Side-chain swaps in an antibody Fv against CutA

Target, the divalent-cation tolerance protein CutA from Pseudomonadota: MSEVLLVVTNLPDRASAERVAEALVIQRVAACVNVLAECVSIYRWEGKLEHANEVPLLIKTTRAAYPKLEVALRKLHPYELPEIIALPVDTGLPEYLNWVVQETQTGNQA

Starting Fv: VH: QITLKESGPTLVKPTQTLTLTCTVSGFSLELRKINWIRQPPGKALEWLGVIWAEDFFYYNAAFMSRLTITKDNSKNQVVLTMNNMDPVDTATYYCARYTDRPHSRAIEYWGQGTLVTVSS VL: DIQMTQSPSSLSASVGDRVTITCKASQDIRNTLAWYQQKPGKAPKLLIYDASNRNTGVPDRFSGSGYGTDFTFTISSLQPEDIATYFCQQYKNLPFTFGQGTKLEIK

Co-folded model of the target and the binder:
């Protein structure tokens, strides 16, 4: 079980998604963010079935950085209740996983 | 209860700078986003911009050269500054917040609005 | 920017009439469209979101439909308190843009 987490969130439009992605990497709370193609999210709210068109982000970060990532996402995300879920990365290319750890070590950069 | 309230009403002379304060209650401003929207008399609403965080905002390109939106979480206030006001900028100005529902940024909560008059 | 073209600009109808207002977007906005009611001197009130969903507390006589570029707002049986201006608004992309409005009067 690696220290790396894959975090998923959805943004309402591509421009917002790219700006959020850039901010997370600049703040070093994520090593890499994939901005995916638009998807349809289907969910229930107040007893009604609703559809939304959203842009998913796949965020590579670490268990150590996650609390700061969540705070940053809460501040940067346009939704009042943003989808933020983390999946553990069981295994991967060791050099890549190590790079994710190095790039998310906040406080080690000037 | 979620409330937003704009300062004013305000009379401003041409070329002067407008400053409006939106004071919020019923929610924490730190993690919330505030839009500014205006409505010239008898005309369509115009979206001016939104602030997510201190360093994270979007301005409508039509206004961005003279528009600044800032956020003071400790005071529950968002401030709109618009430079070089002109009589065509006379409008009712609203601050507004997104809906609470997930997966959406529909604007649901509006302030009462404040009239800004720009005249000599 | 996405332009929203709304029609008609004004409308007179009798109590009990079915009222229809249309809105056209200059590009595909999916279902990302809201309808607002605005009474004189008041802020807009959200009636319909995501093109077809009534907001909390909105009477059943108000409805919306459409997807993509063409949208319709309907009042099934006009009531005296429905005198207002009605606007559509897209929130697919920034900047958000609004229709010019339809002023609804009772004759």
């Amino acid at each position: 079980m690696s220290e790396v987490l894959l975090v998923v969130t959805n943004l309402p439009d591509r421009a917002s998604a790219e700006r959020v992605a850039e901010a997370l990497v600049i703040q070093r709370v994520a090593a890499c963010v994939n901005v995916l193609a638009e998807c349809v999210s289907i969910y229930r709210w107040e007893g009604k079935l609703e559809h939304a068109n959203e842009v998913p982000l796949l965020i590579k970060t670490t268990r150590a950085a996650y609390p700061k990532l969540e705070v940053a996402l809460r501040k940067l995300h346009p939704y009042e209740l943003p989808e933020i879920i983390a999946l553990p990365v069981d295994t991967g290319l060791p050099e890549y996983l190590n790079w994710v750890v190095q790039e998310t070590q906040t406080g080690n950069q000037a | 209860q979620i409330t937003l309230k704009e300062s004013g009403p305000t009379l401003v002379k041409p070329t002067q700078t407008l400053t409006l304060t939106c004071t919020v209650s019923g929610f924490s401003l730190e993690l919330r986003k505030i839009n500014w929207i205006r409505q010239p008399p008898g005309k369509a609403l115009e979206w001016l911009g939104v602030i997510w965080a201190e360093d994270f905002f979007y301005y409508n390109a039509a206004f961005m050269s003279r528009l600044t939106i800032t956020k003071d979480n400790s005071k529950n206030q968002v401030v709109l500054t618009m430079n070089n006001m002109d009589p065509v900028d006379t409008a009712t100005y609203y601050c507004a917040r997104y809906t609470d529902r997930p997966h959406s940024r529909a604007i649901e909560y509006w302030g009462q609005g404040t009239l800004v008059t720009v005249s000599s | 920017d996405i332009q929203m073209t709304q029609s008609p600009s004004s409308l007179s109808a009798s109590v009990g009439d079915r009222v229809t207002i249309t809105c056209k977007a200059s590009q595909d906005i999916r279902n990302t469209l809201a309808w607002y009611q605005q009474k004189p001197g008041k802020a807009p009130k959200l009636l319909i979101y995501d093109a077809s969903n009534r907001n909390t507390g909105v009477p059943d006589r108000f409805s919306g439909s459409g997807y993509g570029t063409d949208f319709t707002f309907t009042i099934s049986s006009l009531q005296p308190e429905d005198i207002a201006t009605y606007f559509c608004q897209q929130y697919k992309n920034l900047p958000f843009t609004f229709g010019q409005g339809t002023k609804l009067e009772i004759k």

HC and LC mark the antibody's heavy and light chains, and numbering runs sequentially along each chain rather than by an antibody scheme. All structures and binding outcomes here were computed, and none was measured.

The site on CutA had roughly three parts. A helical patch including Arg19, Val20, Arg74, Lys75 and Leu76 met CDR-H1 and CDR-H2. The adjoining loop from His77 to Leu81, along with the strand residues Tyr43, Trp45 and Glu54, received CDR-H3 and part of CDR-H1. The light chain faced a polar stretch that included CutA Glu38, Glu46, Lys48, Glu50 and Asn53. Each variant was made from the best design so far, the incumbent, and compared with it.

Variant 1. HC Ser104Ile was expected to give a much weaker binder than the starting design. This CDR-H3 serine had only grazed CutA Tyr79, and the variant could not be placed reliably on the target. Isoleucine branches next to the backbone, so it may have disturbed the loop's shape, but the original contact was too light to explain such a loss. Serine stayed.

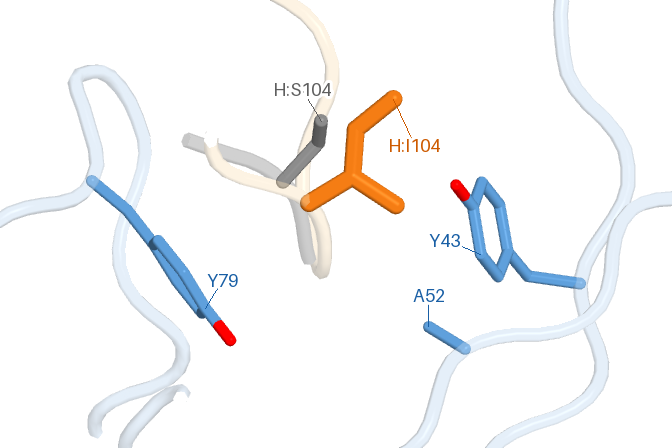
HC Ser104Ile near CutA Tyr43, Ala52 and Tyr79, with the old side chain in gray, the new one in orange and the target's residues in blue. Each close-up shows one of several predicted models, with close polar atoms joined by dashes; only those that persist from model to model count as bonds in the text.

Variant 2. With HC Tyr58His, the Fv was expected to be a weaker binder. The tyrosine, in CDR-H2, had rested against CutA Arg19, while the histidine version had no dependable pose. A smaller, more polar ring plausibly offered less surface to the long arginine side chain. The swap was dropped.

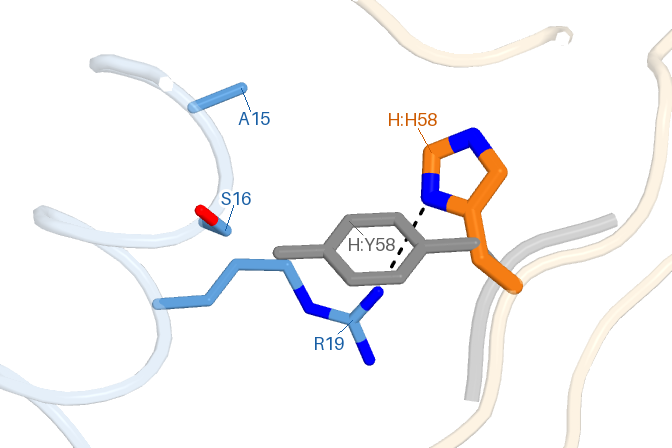
HC Tyr58His beside CutA Ala15, Ser16 and Arg19.

Variant 3. HC Tyr58Arg and HC Ser104Arg together left the expected binding about the same. HC Arg58 still lay against CutA Arg19, though now with two positive charges close together. HC Arg104 went well beyond the serine's light touch, packing against and hydrogen bonding to CutA Tyr43 and forming a salt bridge with CutA Glu50. Elsewhere, backbone hydrogen bonds to CutA Tyr79 and Glu80 appeared, and those to CutA Arg19 and Lys48 disappeared. Gains and losses may have cancelled, but neither swap was tested alone. The starting design remained the incumbent.

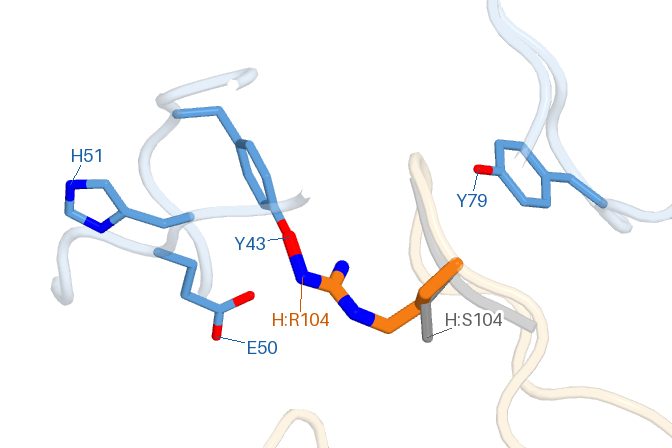
HC Ser104Arg with CutA Tyr43, Glu50, His51 and Tyr79.

Variant 4. A much weaker binder was expected from HC His103Ser. In CDR-H3, the histidine had packed against CutA Tyr43 and Glu54 and hydrogen bonded to that glutamate. The variant gave no trustworthy pose, but serine has no ring for packing and was probably too short to reach the same partner. Histidine was retained.

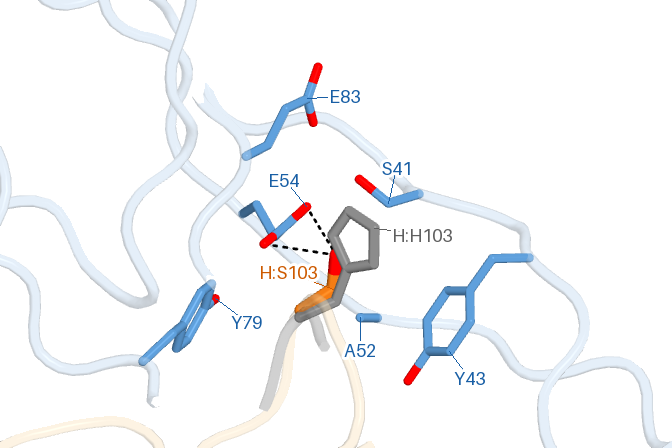
HC His103Ser among CutA residues including Tyr43, Glu54 and Tyr79.

Variant 5. HC Pro102Val was expected to make a weaker binder. The proline had nestled against CutA Tyr43, Trp45 and Leu81, with its backbone hydrogen bonded to that tyrosine. How the valine version would sit was uncertain. Since valine is also nonpolar and of similar size, the likely loss was proline's ring shape and its restraint on the CDR-H3 backbone. The incumbent held.

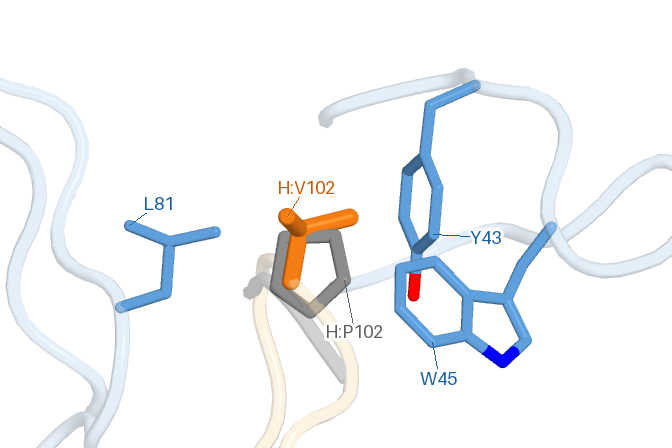
HC Pro102Val next to CutA Tyr43, Trp45 and Leu81.

Variant 6. The LC Asp50His variant was expected to be a stronger binder. The aspartate in CDR-L2 had put a negative charge close to CutA Glu50, whereas the mostly neutral histidine only brushed CutA Tyr43, His51 and Ala52. LC Asn53 now packed against CutA Glu50, and HC Lys33 added hydrogen bonds with CutA Tyr79 and Glu80, although HC Pro102 lost its hold on CutA Tyr43. With so little direct contact from the histidine, relief of charge repulsion seemed the best explanation. This became the incumbent.

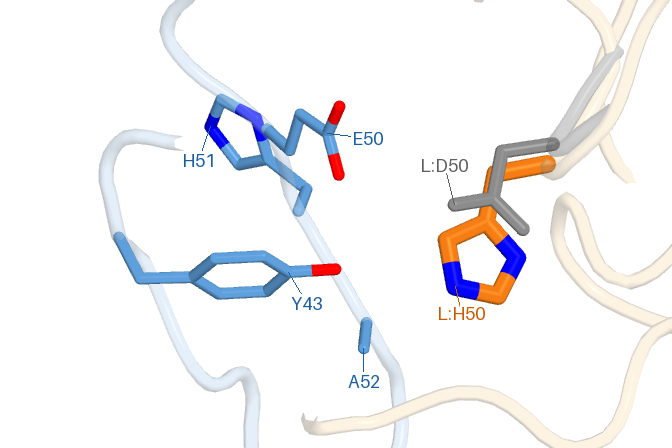
LC Asp50His with CutA Tyr43, Glu50, His51 and Ala52.

Variant 7. HC Ala53Ser made no real difference to predicted binding. The CDR-H2 alanine had just reached CutA Lys75, and the serine found no lasting partner on the target. The backbone hydrogen bond from HC Phe57 to CutA Arg19 was lost without apparent cost. A hydroxyl seemed to have nothing to do at this fringe position, and it was not kept.

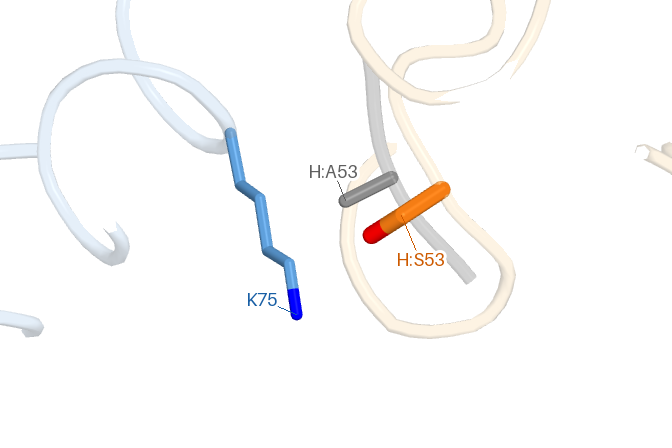
HC Ala53Ser near CutA Lys75.

Variant 8. For HC Lys33Val, the expectation was a weaker binder. From CDR-H1, the lysine had hydrogen bonded to the backbone of CutA Arg74, His77 and Tyr79, lain against Pro78, and used its own backbone to bond with Glu80. Valine merely skimmed CutA His77 and Pro78, and new packing between HC Arg97 and CutA Glu80 did not make up the difference. Exposed backbone carbonyls suit a long side chain tipped with a charged donor, which was probably what valine lacked. Lysine stayed.

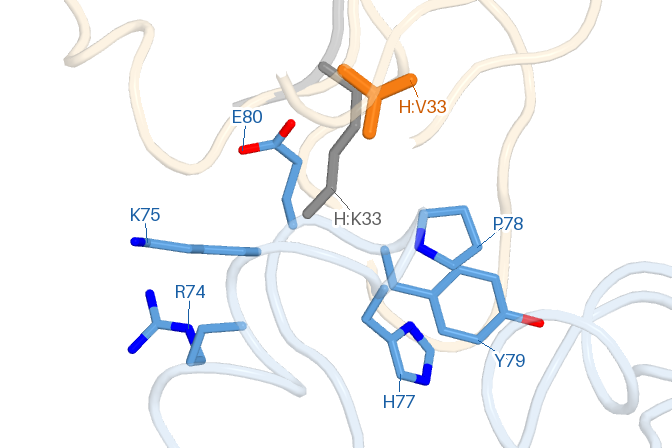
HC Lys33Val alongside CutA Arg74, Lys75 and His77 through Glu80.

Variant 9. HC Ser104Gly was expected to be a weaker binder than the incumbent. Serine and glycine both made only glancing contact with CutA Tyr79, so the contacts did not explain the result. Glycine may have left CDR-H3 too flexible, which would fit the earlier suggestion that this position influenced loop shape. The swap was discarded.

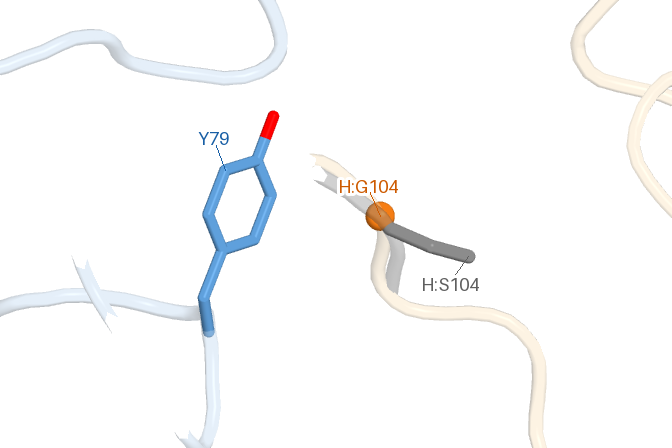
HC Ser104Gly beside CutA Tyr79.

Variant 10. After LC Arg54Trp, the Fv was expected to bind about as well as before. In the incumbent this CDR-L2 arginine scarcely reached CutA Lys48, and tryptophan did no more. The large ring apparently found no surface to cover, and the incumbent was unchanged.

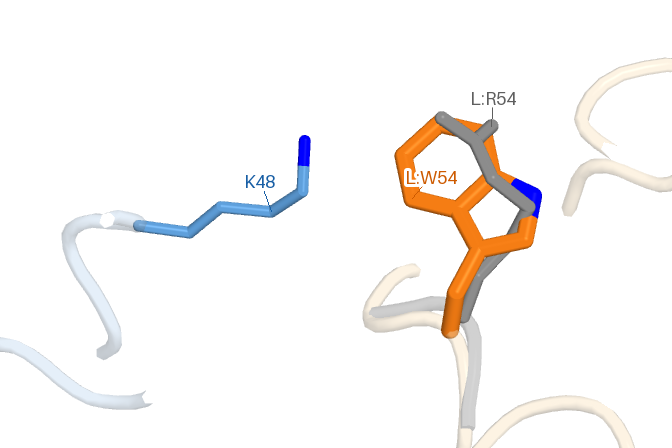
LC Arg54Trp near CutA Lys48.

Variant 11. Combining HC Lys33Tyr with HC Arg101Asp was expected to produce a much weaker binder. The lysine had made the hydrogen bonds to the CutA backbone described above, and the CDR-H3 arginine had leaned on CutA Trp45. No reliable pose emerged for the pair. Tyrosine probably could not reproduce the lysine's bonding, and a short aspartate would cover a tryptophan poorly while bringing negative charge to an acidic region. The blame could not be divided, and neither swap was carried forward.

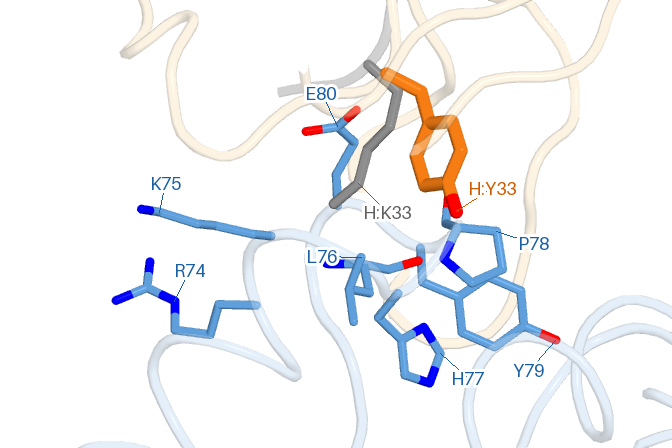
HC Lys33Tyr laid onto the earlier design's pose, with CutA Arg74 through Glu80.

Variant 12. LC Arg54Asp was expected to be neither a stronger nor a weaker binder. Reversing the charge might have attracted CutA Lys48, but aspartate, like arginine, made only marginal contact with it. Positive, aromatic and negative side chains had now fared alike here, suggesting that this one contributed little. Arginine remained.

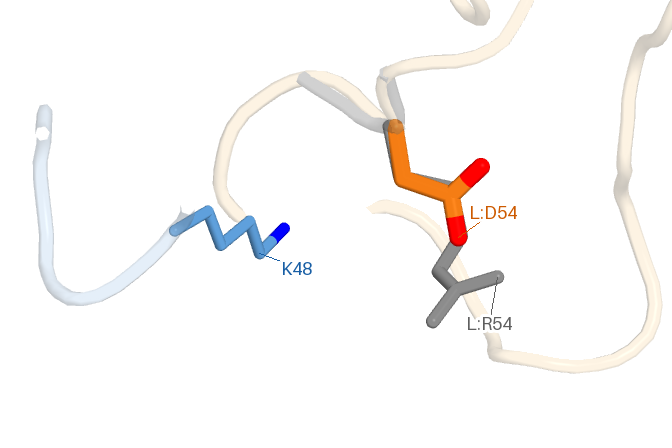
LC Arg54Asp near CutA Lys48.

Variant 13. Combining HC Leu31Phe with HC Arg101Lys was expected to produce a stronger binder. The CDR-H1 leucine had packed against CutA Arg74 and Lys75, and phenylalanine kept both while extending to Val71 on the same helix. HC Lys101 rested on CutA Trp45 just as the arginine had. Broader nonpolar coverage of the helix was a plausible reason, but no variant separated the two swaps. Both entered the new incumbent.

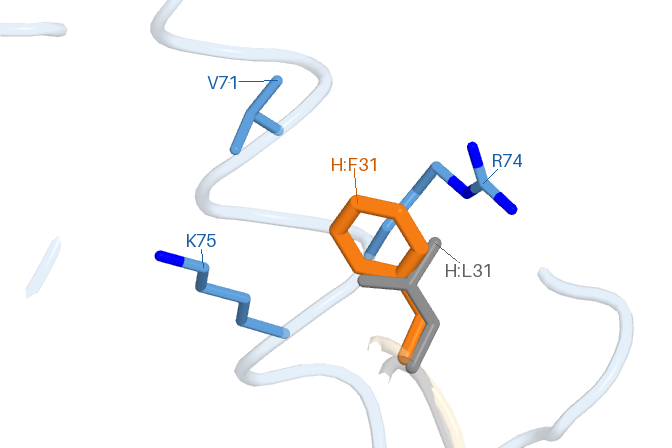
HC Leu31Phe with CutA Val71, Arg74 and Lys75.

Variant 14. With HC Trp52Leu, the design was expected to be a much stronger binder. In the incumbent, this CDR-H2 tryptophan had packed against CutA Lys75, Leu76 and Pro78 and hydrogen bonded to the backbone of CutA Leu76 and His77. Leucine kept only the packing with Leu76 and Pro78, but HC Phe56 now met CutA Val20 and HC Tyr58 met CutA Arg19, contacts seen at the start that had since lapsed. The bulky indole may have held the rest of the loop off the helix, so that a smaller residue fitted better despite touching less. This variant took over as the incumbent.

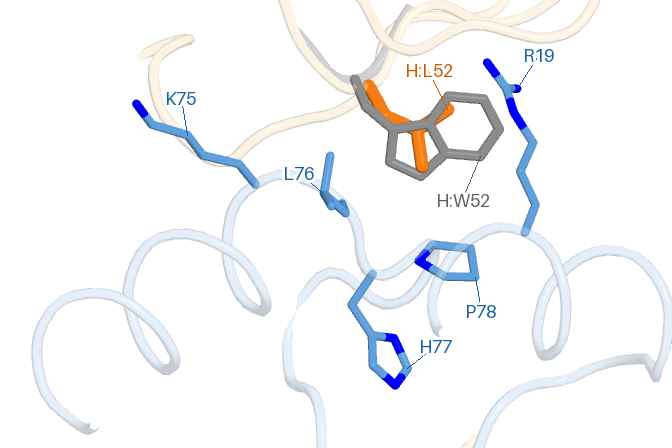
HC Trp52Leu among CutA Arg19 and Lys75 through Pro78.

Variant 15. HC Arg32Thr was expected to give a binder of similar strength. The CDR-H1 arginine had engaged CutA Glu80 through a salt bridge, packing and a hydrogen bond to its backbone, and threonine retained just the packing. HC Glu30 gained contact with CutA Lys75, while HC Leu52 lost contact with CutA Pro78. The salt bridge seemed to be worth little, as is common where water competes for surface charges. The incumbent kept its arginine.

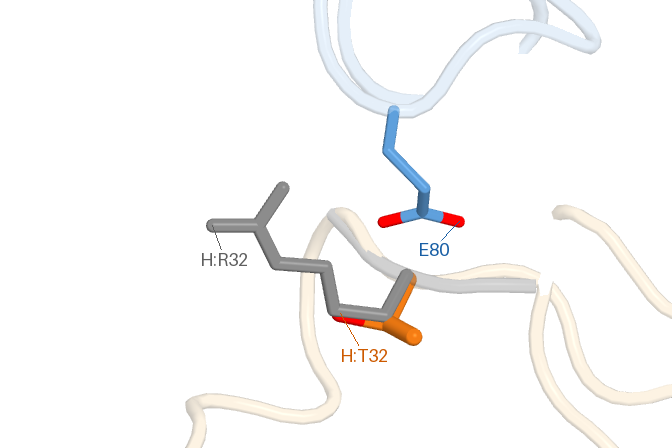
HC Arg32Thr beside CutA Glu80.

Variant 16. Expected binding was essentially unchanged by LC Arg30Thr. The CDR-L1 arginine had formed a salt bridge with CutA Glu38 and packed against CutA Asn53. Threonine preserved the packing, and LC Tyr67 picked up a hydrogen bond to the same asparagine. That bond may have compensated, or LC Lys92 may have been partner enough for CutA Glu38. The swap was not adopted.

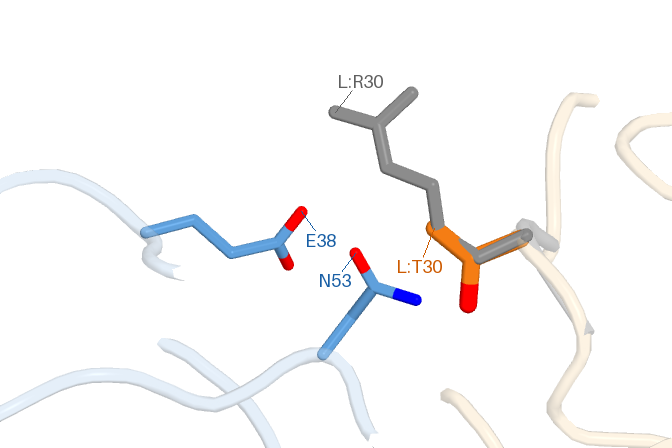
LC Arg30Thr with CutA Glu38 and Asn53.

Variant 17. HC Leu52Glu plus HC His103Met was expected to be a much weaker binder. HC Glu52 gave up the packing against CutA Leu76 and Pro78 for a salt bridge with CutA Arg19. HC Met103 touched CutA Tyr43, Ala52, Glu54 and Tyr79 but lacked the histidine's hydrogen bond to Glu54. CDR-H1 contacts changed too: HC Lys33 gained contacts with CutA Lys75 through His77, while both it and HC Arg32 lost hydrogen bonds to CutA Glu80. A charge at a nonpolar patch, an unpartnered target glutamate, or both could have been responsible. The incumbent stood.

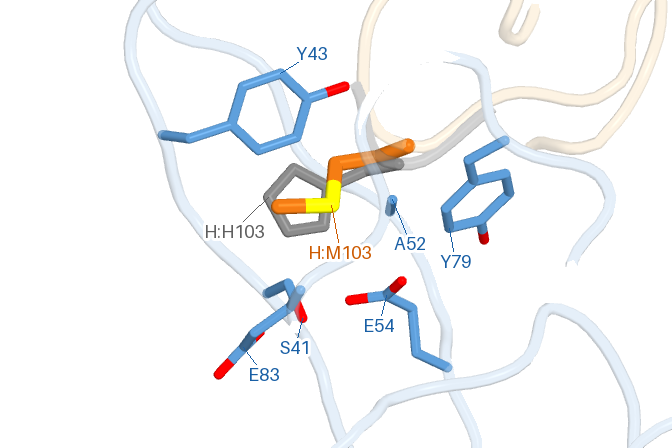
HC His103Met among CutA residues including Tyr43, Ala52, Glu54 and Tyr79.

The best design overall was variant 14, carrying HC Leu31Phe, HC Trp52Leu, HC Arg101Lys and LC Asp50His. It was expected to be a much stronger binder than the start, and its interface was modelled with confidence.

Final Fv: VH: QITLKESGPTLVKPTQTLTLTCTVSGFSLEFRKINWIRQPPGKALEWLGVILAEDFFYYNAAFMSRLTITKDNSKNQVVLTMNNMDPVDTATYYCARYTDKPHSRAIEYWGQGTLVTVSS VL: DIQMTQSPSSLSASVGDRVTITCKASQDIRNTLAWYQQKPGKAPKLLIYHASNRNTGVPDRFSGSGYGTDFTFTISSLQPEDIATYFCQQYKNLPFTFGQGTKLEIK

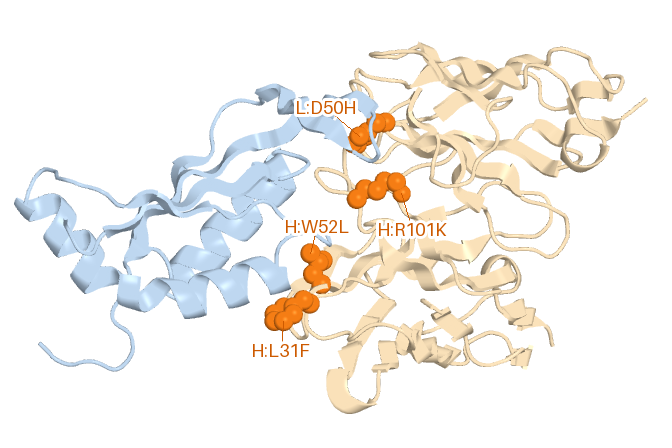
The whole final complex, with CutA in pale blue, the Fv in pale orange and the side chains that differ from the start as orange spheres.

On CutA's helical patch, the predictions favored nonpolar side chains sized to fit. The clearest case was leucine rather than tryptophan at HC 52, against CutA Leu76 and Pro78, with HC Phe56 and Tyr58 covering CutA Arg19. Phenylalanine at HC 31 was favored jointly with lysine at HC 101, which lay on CutA Trp45. In the middle of the site, they favored lysine at HC 33 to bond with the target's backbone, proline at HC 102 against CutA Trp45 and Leu81, and histidine at HC 103 to combine packing with a hydrogen bond to CutA Glu54. Near CutA Glu50, a largely neutral histidine at LC 50 was preferred to an acid.

The changes to avoid, by these predictions, were short side chains at HC 33 or 103, valine at HC 102, histidine at HC 58, and glycine or isoleucine at HC 104. Acids at HC 52 and 101 were also suspect, though each was seen only in a pair. HC 32, HC 53, LC 30 and LC 54 tolerated the swaps tried, even where a salt bridge was lost, so fit and well-placed hydrogen bonds appeared to matter more than extra charge pairs.